# Side-chain replacements in a nanobody against a Methyloceanibacter SPOR domain

A largely helical surface rich in alanine and leucine poses a chemical problem: it offers few polar side chains with which to pair, so a binder must find other ways to recognize it. The site examined here, on a SPOR domain-containing protein from Methyloceanibacter, was of this kind, with short loop segments and some charged residues among its nonpolar ones.

Target sequence: MAEPATETEETQEPAEIAALDPVTLPPAANDGSTRYGIEIGSVAKRDELRPLWREYLTKHAALVAGLQPRRVRAPDNRWRLIAGPFANAQDAEGACSLFKRAERPCAATVYAGDAL

Starting nanobody (VHH) sequence: QVQLVESGGGVVQTGDSLMLSCTVSGHTLDIIVNGWFRQTPRKQREFVAAIYVVNGFAIYGNSVKGRFTVSRDNAKNMVYLRMNSLKPEDTAVYFCAVLKVGGTGASDPDNYAYWGQGTQVTVSS

This is the structural model for those sequences.
Amino acid sequence: MAEPATETEETQEPAEIAALDPVTLPPAANDGSTRYGIEIGSVAKRDELRPLWREYLTKHAALVAGLQPRRVRAPDNRWRLIAGPFANAQDAEGACSLFKRAERPCAATVYAGDAL
Amino acid sequence: QVQLVESGGGVVQTGDSLMLSCTVSGHTLDIIVNGWFRQTPRKQREFVAAIYVVNGFAIYGNSVKGRFTVSRDNAKNMVYLRMNSLKPEDTAVYFCAVLKVGGTGASDPDNYAYWGQGTQVTVSS
């Protein structure tokens, strides 16, 4: 039963898990379903996000293969790098386990924000 | 240490389908890519397919794209290669392999840390 993507917008679709923290969720995209992501970095300035993503693409390519980056402005005026999508929270948490084993930051969250 | 055992090889005819399996055991928590390679005598190992553990993203070698599908069953620690529309040039020993956290380049066999013993696939006319 491979439901490969119930409709990737060419690269983005679905997953879930119990480890989400809903009180800190960023603003979501506006479809009828929750899409999940992983926060994999936080920087002080918006223009630091692309270099951070480039570092992932060059030094951690296997962690981010097939993921698409988004940017989210946090309430403390920092910028968060979100990667995704994941179909459920469990898949996002599983991905975070691998990021942490590679000594990279990761927290499951909503796949929100603007394209990087 | 990681142990890998391929199964499902055999002799088939042109146009047939075949599914290979790879049982992965041992220290599996830091595996980030499961790859399939194949080799014929006198040639370097050719990349066939890889699946990324993070999100199930898959990539394929040009000679098999559209005909082969790689998949993974996390609960069973099994990796599969379904091969459709087989051709005589698909005849080879097929190997599964793992790339661990810290590695890059899923199509380069030199980046893979552990390998299975291989299973023979022979496609006759």
């Amino acid at each position: 039963m491979a439901e490969p993507a119930t409709e990737t917008e060419e690269t983005q679709e679905p997953a879930e898990i119990a480890a989400l923290d809903p009180v800190t969720l960023p603003p979501a995209a506006n479809d009828g379903s929750t899409r999940y992501g992983i926060e994999i970095g936080s920087v002080a300035k918006r223009d630091e996000l692309r270099p951070l993503w480039r570092e992932y693409l060059t030094k951690h390519a296997a962690l981010v293969a097939g993921l698409q980056p988004r940017r989210v402005r946090a309430p403390d005026n920092r910028w968060r790098l979100i990667a995704g999508p994941f179909a459920n929270a469990q898949d996002a948490e599983g991905a975070c386990s691998l990021f942490k084993r590679a000594e990279r930051p990761c927290a499951a969250t909503v796949y929100a924000g603007d394209a990087l | 240490q990681v142990q890998l055992v391929e199964s499902g090889g055999g002799v088939v005819q042109t146009g047939d389908s075949l599914m290979l399996s790879c049982t992965v055991s041992g220290h599996t928590l830091d595996i980030i890519v499961n790859g399939w390679f194949r080799q014929t005598p006198r040639k370097q190992r050719e990349f066939v397919a890889a699946i990324y553990v993070v999100n199930g993203f898959a990539i394929y070698g040009n000679s098999v794209k559209g005909r082969f599908t790689v998949s993974r069953d996390n609960a069973k620690n099994m990796v599969y290669l379904r091969m459709n529309s087989l051709k005589p040039e698909d005849t080879a020993v097929y190997f599964c392999a793992v790339l661990k956290v810290g590695g890059t380049g899923a199509s380069d066999p030199d980046n893979y840390a552990y390998w299975g013993q291989g299973t023979q696939v022979t496609v006759s006319s």

All structures and binding outcomes were predictions, with no experimental affinity measurements behind them. Residues were numbered sequentially along each chain, not by an antibody scheme. Every replacement was made in the binder, and each variant was built on and compared with the baseline, the best design up to that point.

## N111E

Asn111 in CDR3 had no steady contact with the target. Given N111E, the binder was predicted to bind better, and this variant became the baseline. Glu111 also lacked a steady contact, so the interface did not explain the gain.

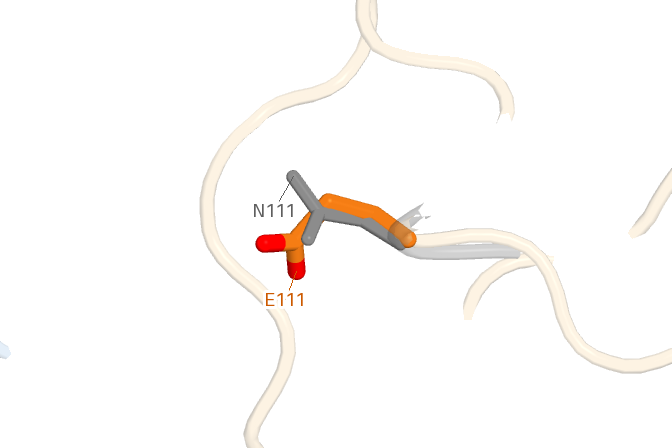
N111E, with no target residue near enough to draw; in all close-ups, old side chains are gray, new ones orange and target residues blue. The close-ups each come from a single predicted structure, whose polar contacts are dashed; some don't hold up in repeat predictions, and the text doesn't count them.

## I32P

Ile32 in CDR1 rested against target Ala62 and Leu63. It was changed to proline, and the predicted outcome was a steep decline in binding. The binder adopted a different pose, in which Pro32 kept only the Ala62 contact. Proline restricts the backbone and lacks an amide hydrogen, which may have distorted the loop.

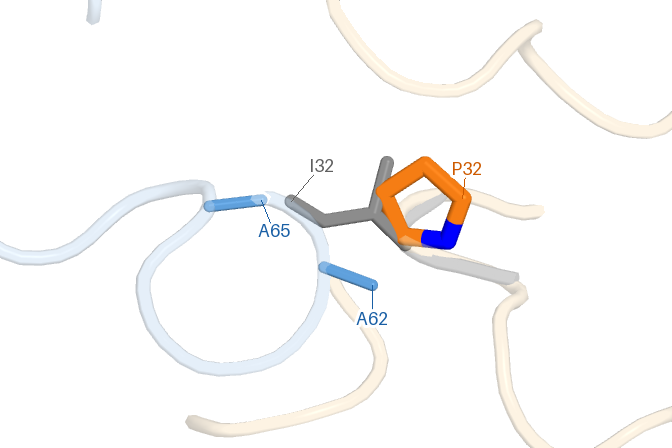
I32P near target Ala62 and Ala65, with the old binder laid onto the new pose.

## L29F and D30S

In CDR1, Leu29 lay against target Arg101 and formed a backbone hydrogen bond with it, while Asp30 grazed target Leu98 and Arg101. With L29F and D30S in place, the modelled binder fell far below the baseline. No reliable pose emerged. Either the bulkier ring or the loss of an acid near the arginine could have been responsible.

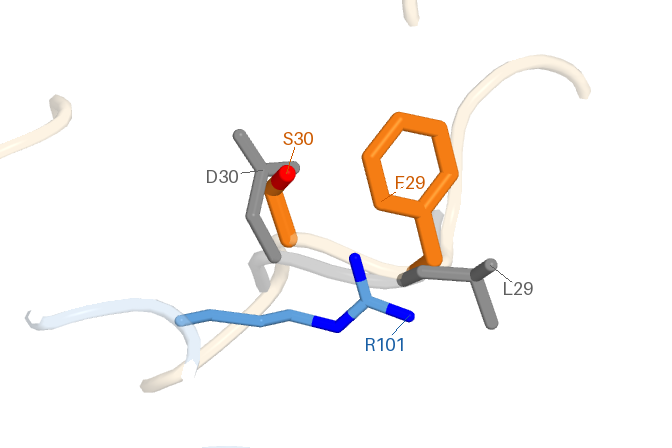
L29F and D30S near target Arg101, with the variant laid onto the earlier pose.

## I32F and V101A

Ile32 contacted target Ala62 and Leu63, and Val101 in CDR3 met target Ala102. Binding computed for I32F with V101A was much weaker. The binder could not be placed with confidence. The ring may have crowded the helix, or the alanine may have fallen short of its partner.

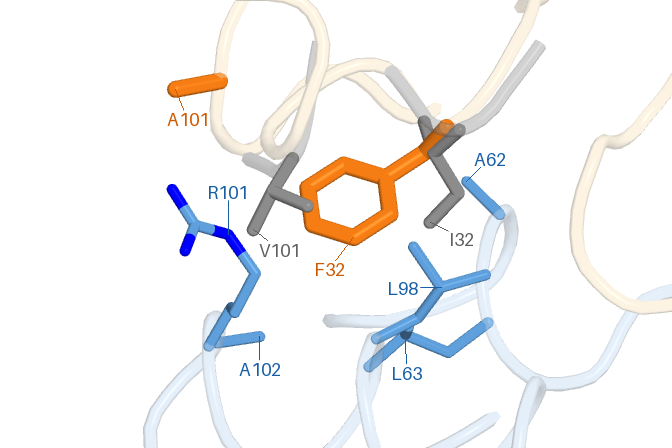
I32F and V101A beside target Ala62, Leu63, Leu98, Arg101 and Ala102.

## Y52F and G56R

In CDR2, Tyr52 covered target Ala62 and Ala65, whereas Gly56 had no lasting contact. Given Y52F and G56R, the binder was expected to bind better, and both were carried forward. Phe52 retained the alanine contacts, Arg56 just reached target Asp91, and binder Val54 gained contact with target Phe99. The hydroxyl thus seemed dispensable, and a positive charge plausibly suited the nearby acid, although neither replacement was tested alone.

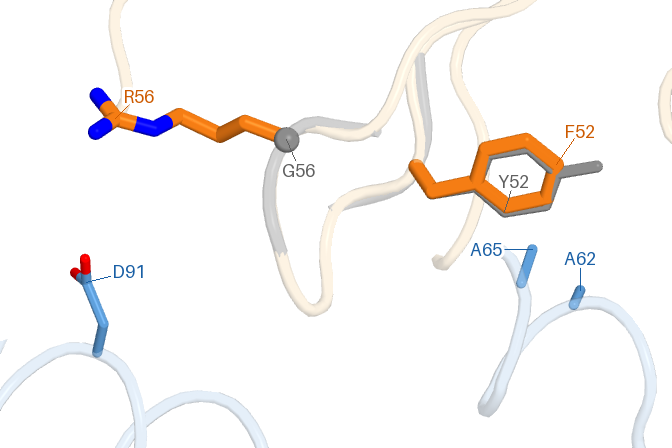
Y52F and G56R beside target Ala62, Ala65 and Asp91.

## L99I and T104N

In CDR3, Leu99 brushed target Ala62, and Thr104 lightly touched the target stretch from Thr58 to Ala62. L99I and T104N were introduced together, and the predicted outcome was an improvement; both entered the baseline. Ile99 had no steady contact, but Asn104 hydrogen-bonded to the backbone of target Thr58 and Ala61. These bonds offered a plausible explanation, since an amide can pair with exposed main chain, though the share of L99I remained unknown.

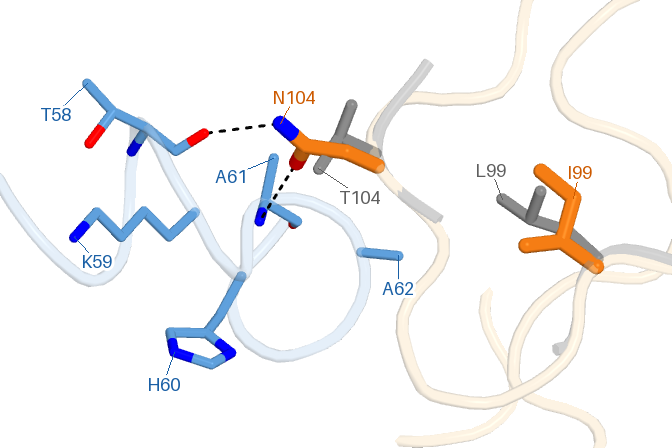
T104N and L99I near target Thr58 to Ala62, with the old binder laid onto the new pose.

## I32V and F57T

Ile32 now contacted only target Ala62, and Phe57 in CDR2 lay over target Ala65 and Gly66. With I32V and F57T in place, the binder was predicted to underperform the baseline. Val32 still met Ala62, but Thr57 only skimmed its partners, and binder Val54 lost target Leu98 and Phe99. Threonine probably covered the small loop residues less well than a ring, although I32V may also have contributed.

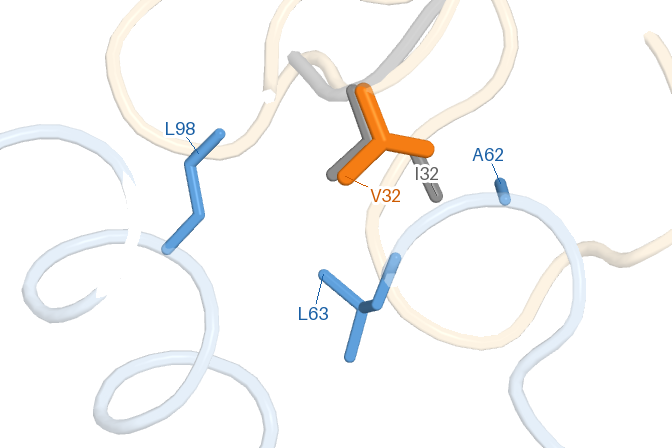
I32V beside target Ala62, Leu63 and Leu98.

## L29Q and F52H

Leu29 leaned on target Arg101, and Phe52 on target Ala62 and Ala65. Computed binding for L29Q with F52H was far weaker. In a shifted pose, Gln29 still met Arg101 and His52 hydrogen-bonded to the Ala62 backbone. Binder Asp30 gained a salt bridge to target Arg101, and binder Ile32 reached target Leu63 and Leu98. However, binder Val53 and Val54 both lost Leu98, and Val54 also lost Leu63. The new contacts apparently did not make up for the disrupted CDR2 packing.

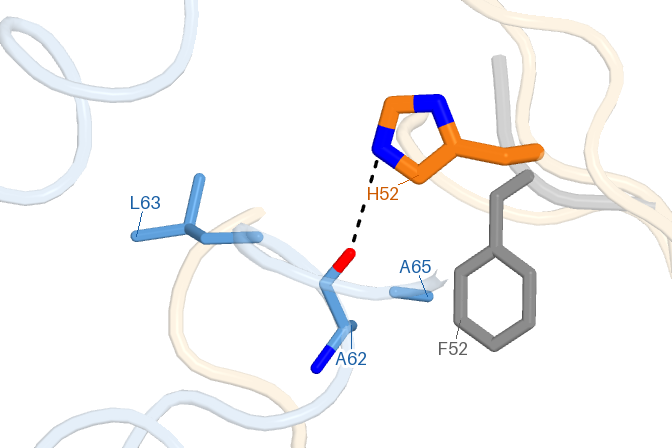
F52H near target Ala62, Leu63 and Ala65, with the old binder laid onto the new pose.

## I32P on the later baseline

Ile32 rested on target Ala62. Given I32P in this background, the binder was predicted to bind much worse. Pro32 kept that contact, while binder Asp30 and Val33 gained target Arg101 and Ala62, respectively. Binder Val54 lost target Leu98 and Phe99, suggesting that the constraint on CDR1 also disturbed CDR2.

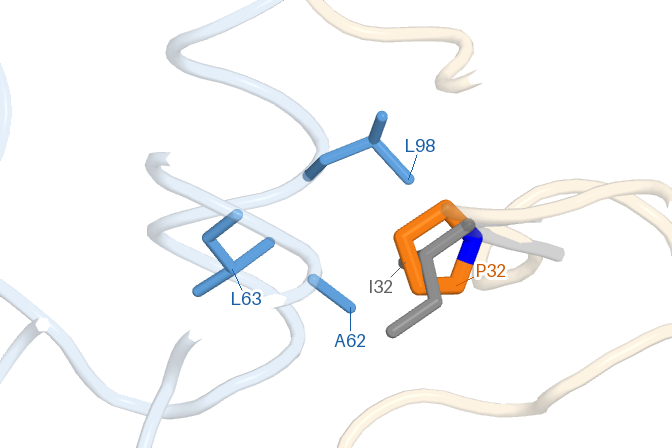
I32P beside target Ala62, Leu63 and Leu98.

## D30G and V54W

Asp30 grazed target Leu98 and Arg101, while Val54 in CDR2 nestled among target Leu63, Phe86, Ala95, Leu98 and Phe99. D30G and V54W were introduced, and the predicted outcome was a large decline. No dependable pose was found. Tryptophan was probably too large for this hydrophobic pocket, though glycine could also have loosened CDR1.

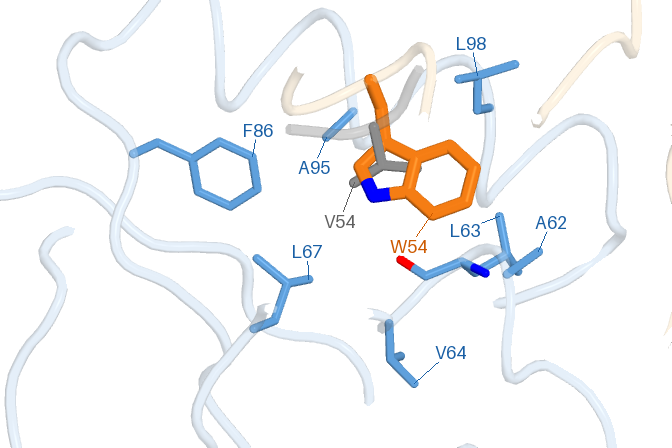
V54W near target Leu63, Phe86, Ala95 and Leu98, with the variant laid onto the earlier pose.

## L29Y and V54M

Leu29 contacted target Arg101, and Val54 occupied the hydrophobic pocket. With L29Y and V54M in place, the modelled binder lagged far behind the baseline. The pose shifted: Tyr29 kept Arg101, and Met54 kept its pocket contacts except target Phe86. Binder Ile32 gained target Leu98, but binder Val53 lost it, and binder Asn55 lost its packing against target Leu67. The longer methionine may have displaced CDR2, although the tyrosine could not be excluded.

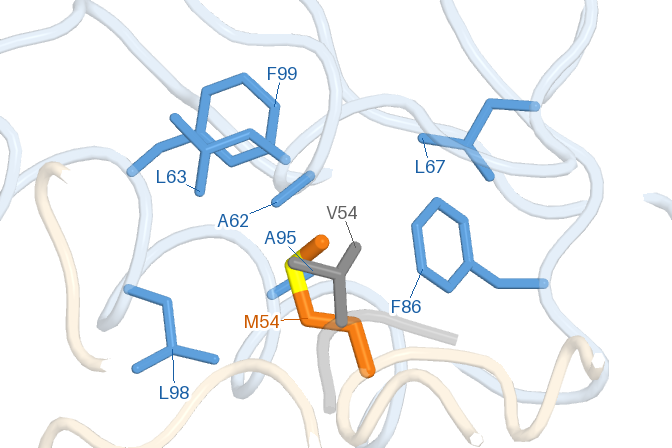
V54M among target Leu63, Leu67, Phe86, Ala95, Leu98 and Phe99.

## N55D

Asn55 in CDR2 hydrogen-bonded to the backbone of target Ala65 and lay against target Leu67. Binding computed for N55D was much weaker, and no trustworthy pose was obtained. Aspartate has nearly the same shape as asparagine, but its charged side chain cannot donate a hydrogen bond. It probably forfeited the backbone interaction while placing a charge beside leucine.

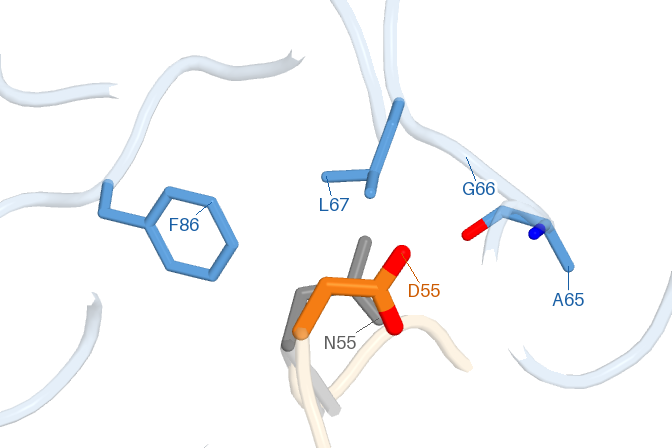
N55D near target Ala65, Gly66, Leu67 and Phe86, with the variant laid onto the earlier pose.

## I32Q and V54L

Ile32 touched target Ala62, and Val54 sat in the pocket beside target Phe86. Given I32Q and V54L, the binder was expected to bind far worse. Its placement was uncertain. Glutamine may have been too polar for its surroundings, or leucine, longer and differently branched than valine, may have fitted poorly.

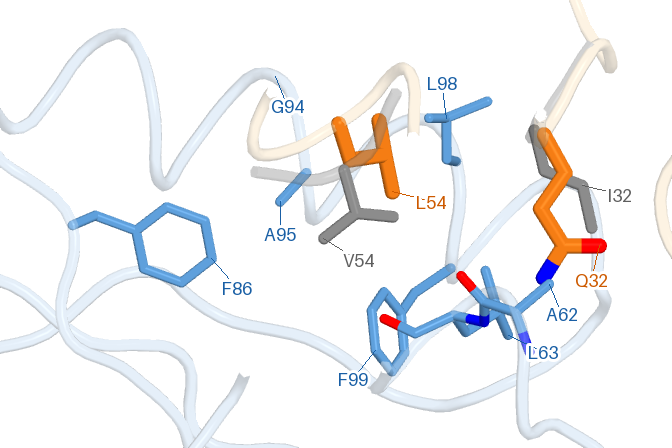
V54L and I32Q near target Ala62, Leu63, Phe86, Leu98 and Phe99, with the variant laid onto the earlier pose.

## F52L and V101G

Phe52 covered target Ala62 and Ala65, and binder Val101 met target Ala102. F52L and V101G were made together, and the predicted outcome was a sharp decline, without a reliable pose. Both removed nonpolar surface that had faced alanines, a likely cost that could not be divided between them.

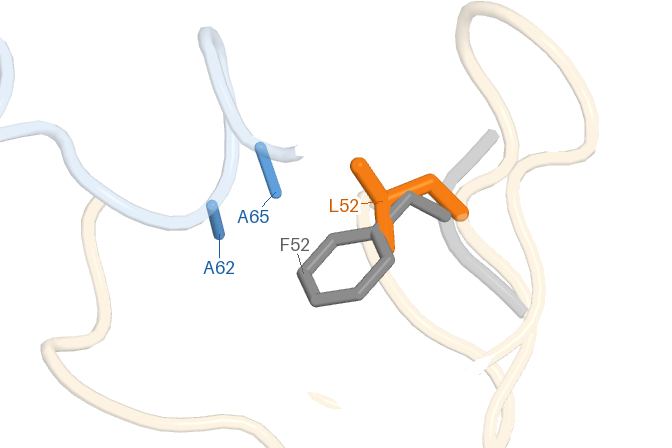
F52L near target Ala62 and Ala65, with the variant laid onto the earlier pose.

## I31S

Ile31 in CDR1 made only glancing contact with target Leu98. With I31S in place, the binder was predicted to fall well short of the baseline, and it could not be positioned reliably. So slight a contact did not explain so large a loss; the isoleucine may instead have supported the loop's shape.

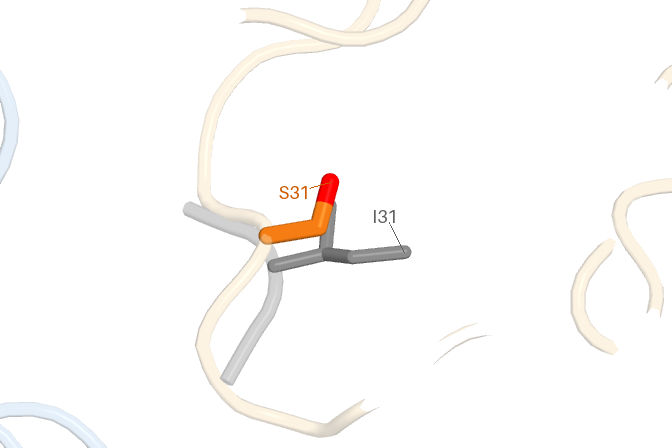
I31S, with no target residue near enough to draw.

## V53L and V54G

Val53 in CDR2 lay against target Leu98, next to Val54 in the pocket. Computed binding for V53L with V54G was far weaker. The pose moved, Leu53 had no steady contact, and Gly54 merely brushed target Phe86, Asp91, Ala95 and Leu98. Binder Leu29 also lost target Arg101. An unfilled pocket was a likely cause, possibly compounded by V53L.

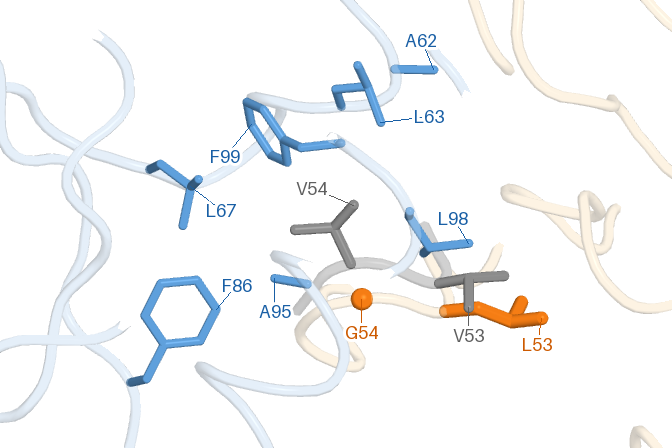
V54G and V53L beside target Leu63, Phe86, Ala95, Leu98 and Phe99.

## I32V and F52N

Ile32 and Phe52 both contacted target Ala62, and Phe52 also covered target Ala65. Given I32V and F52N, the binder was predicted to bind much worse. In a shifted pose, Asn52 hydrogen-bonded to the Ala62 backbone, and Val32 added target Leu63 and Leu98. Binder Val101 and Asn104 gained packing against target Leu98 and Ala61, respectively. Binder Val53 lost Leu98, however, and binder Val54 lost target Leu63 and Phe86. As with histidine, a hydrogen bond from position 52 seemed a poor substitute for nonpolar packing, though neither was tested alone.

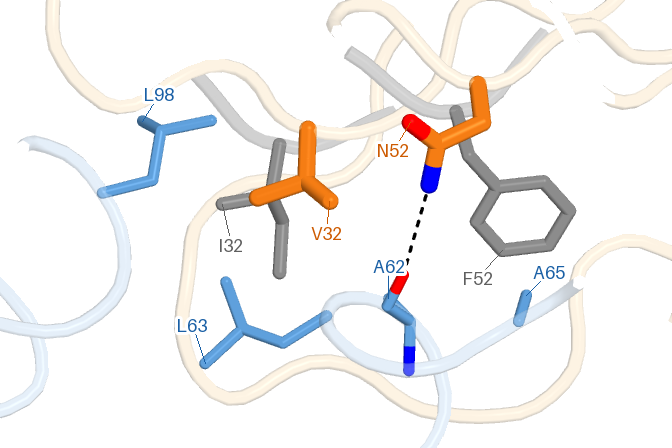
I32V and F52N beside target Ala62, Leu63, Ala65 and Leu98.

## I32P and N104Q

Ile32 met target Ala62, and Asn104 bonded to the backbone of target Thr58 and Ala61. I32P and N104Q were introduced, and the predicted outcome was a large decline. Pro32 contacted target Ala62 and Leu98, while the longer Gln104 bonded to the backbone of target Lys59 instead. Proline alone had already been very costly in the predictions, so the effect of glutamine remained unresolved.

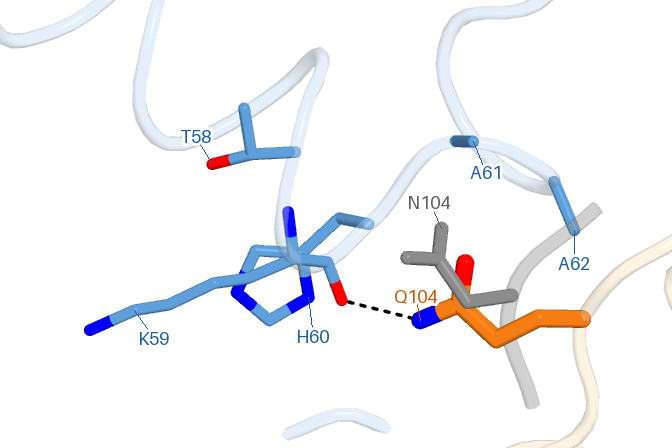
N104Q beside target Thr58, Lys59, His60, Ala61 and Ala62.

## Final design and requirements of the site

The best design carried Y52F, G56R, L99I, T104N and N111E. It was predicted to bind far better than the starting nanobody, and its interface was modelled with confidence, including a salt bridge between binder Arg56 and target Asp91.

Final sequence: QVQLVESGGGVVQTGDSLMLSCTVSGHTLDIIVNGWFRQTPRKQREFVAAIFVVNRFAIYGNSVKGRFTVSRDNAKNMVYLRMNSLKPEDTAVYFCAVIKVGGNGASDPDEYAYWGQGTQVTVSS

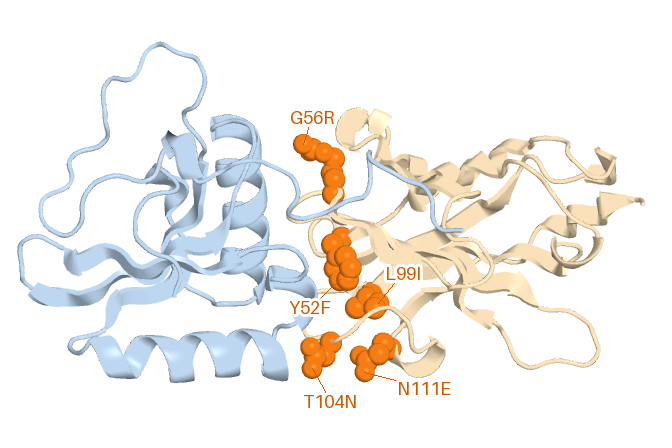
The final complex, with the target pale blue, the binder pale orange and side chains differing from the start shown as orange spheres.

The predictions favored an interface centered on CDR2. Compact binder Val54 filled the pocket formed by target Leu63, Phe86, Ala95, Leu98 and Phe99, supported by binder Val53 against Leu98. Aromatic rings at binder positions 52 and 57 covered the small target residues Ala62, Ala65 and Gly66. Aliphatic binder residues Leu29, Ile32 and Val101 met target Arg101, Ala62 and Ala102, respectively. The favored polar groups were neutral amides at binder positions 55 and 104, paired with target backbone, and arginine at 56, facing target Asp91.

The clearest replacements to avoid, each predicted to be damaging on its own, were proline at binder position 32, serine at 31 and aspartate at 55. Paired replacements also argued, less directly, against resizing Val54, putting polar or nonaromatic residues in place of Phe52 or Phe57, shortening Val101, or altering Leu29 or Asp30. Overall, the predictions favored preserving the close nonpolar fit of CDR2 and adding polar contacts around it.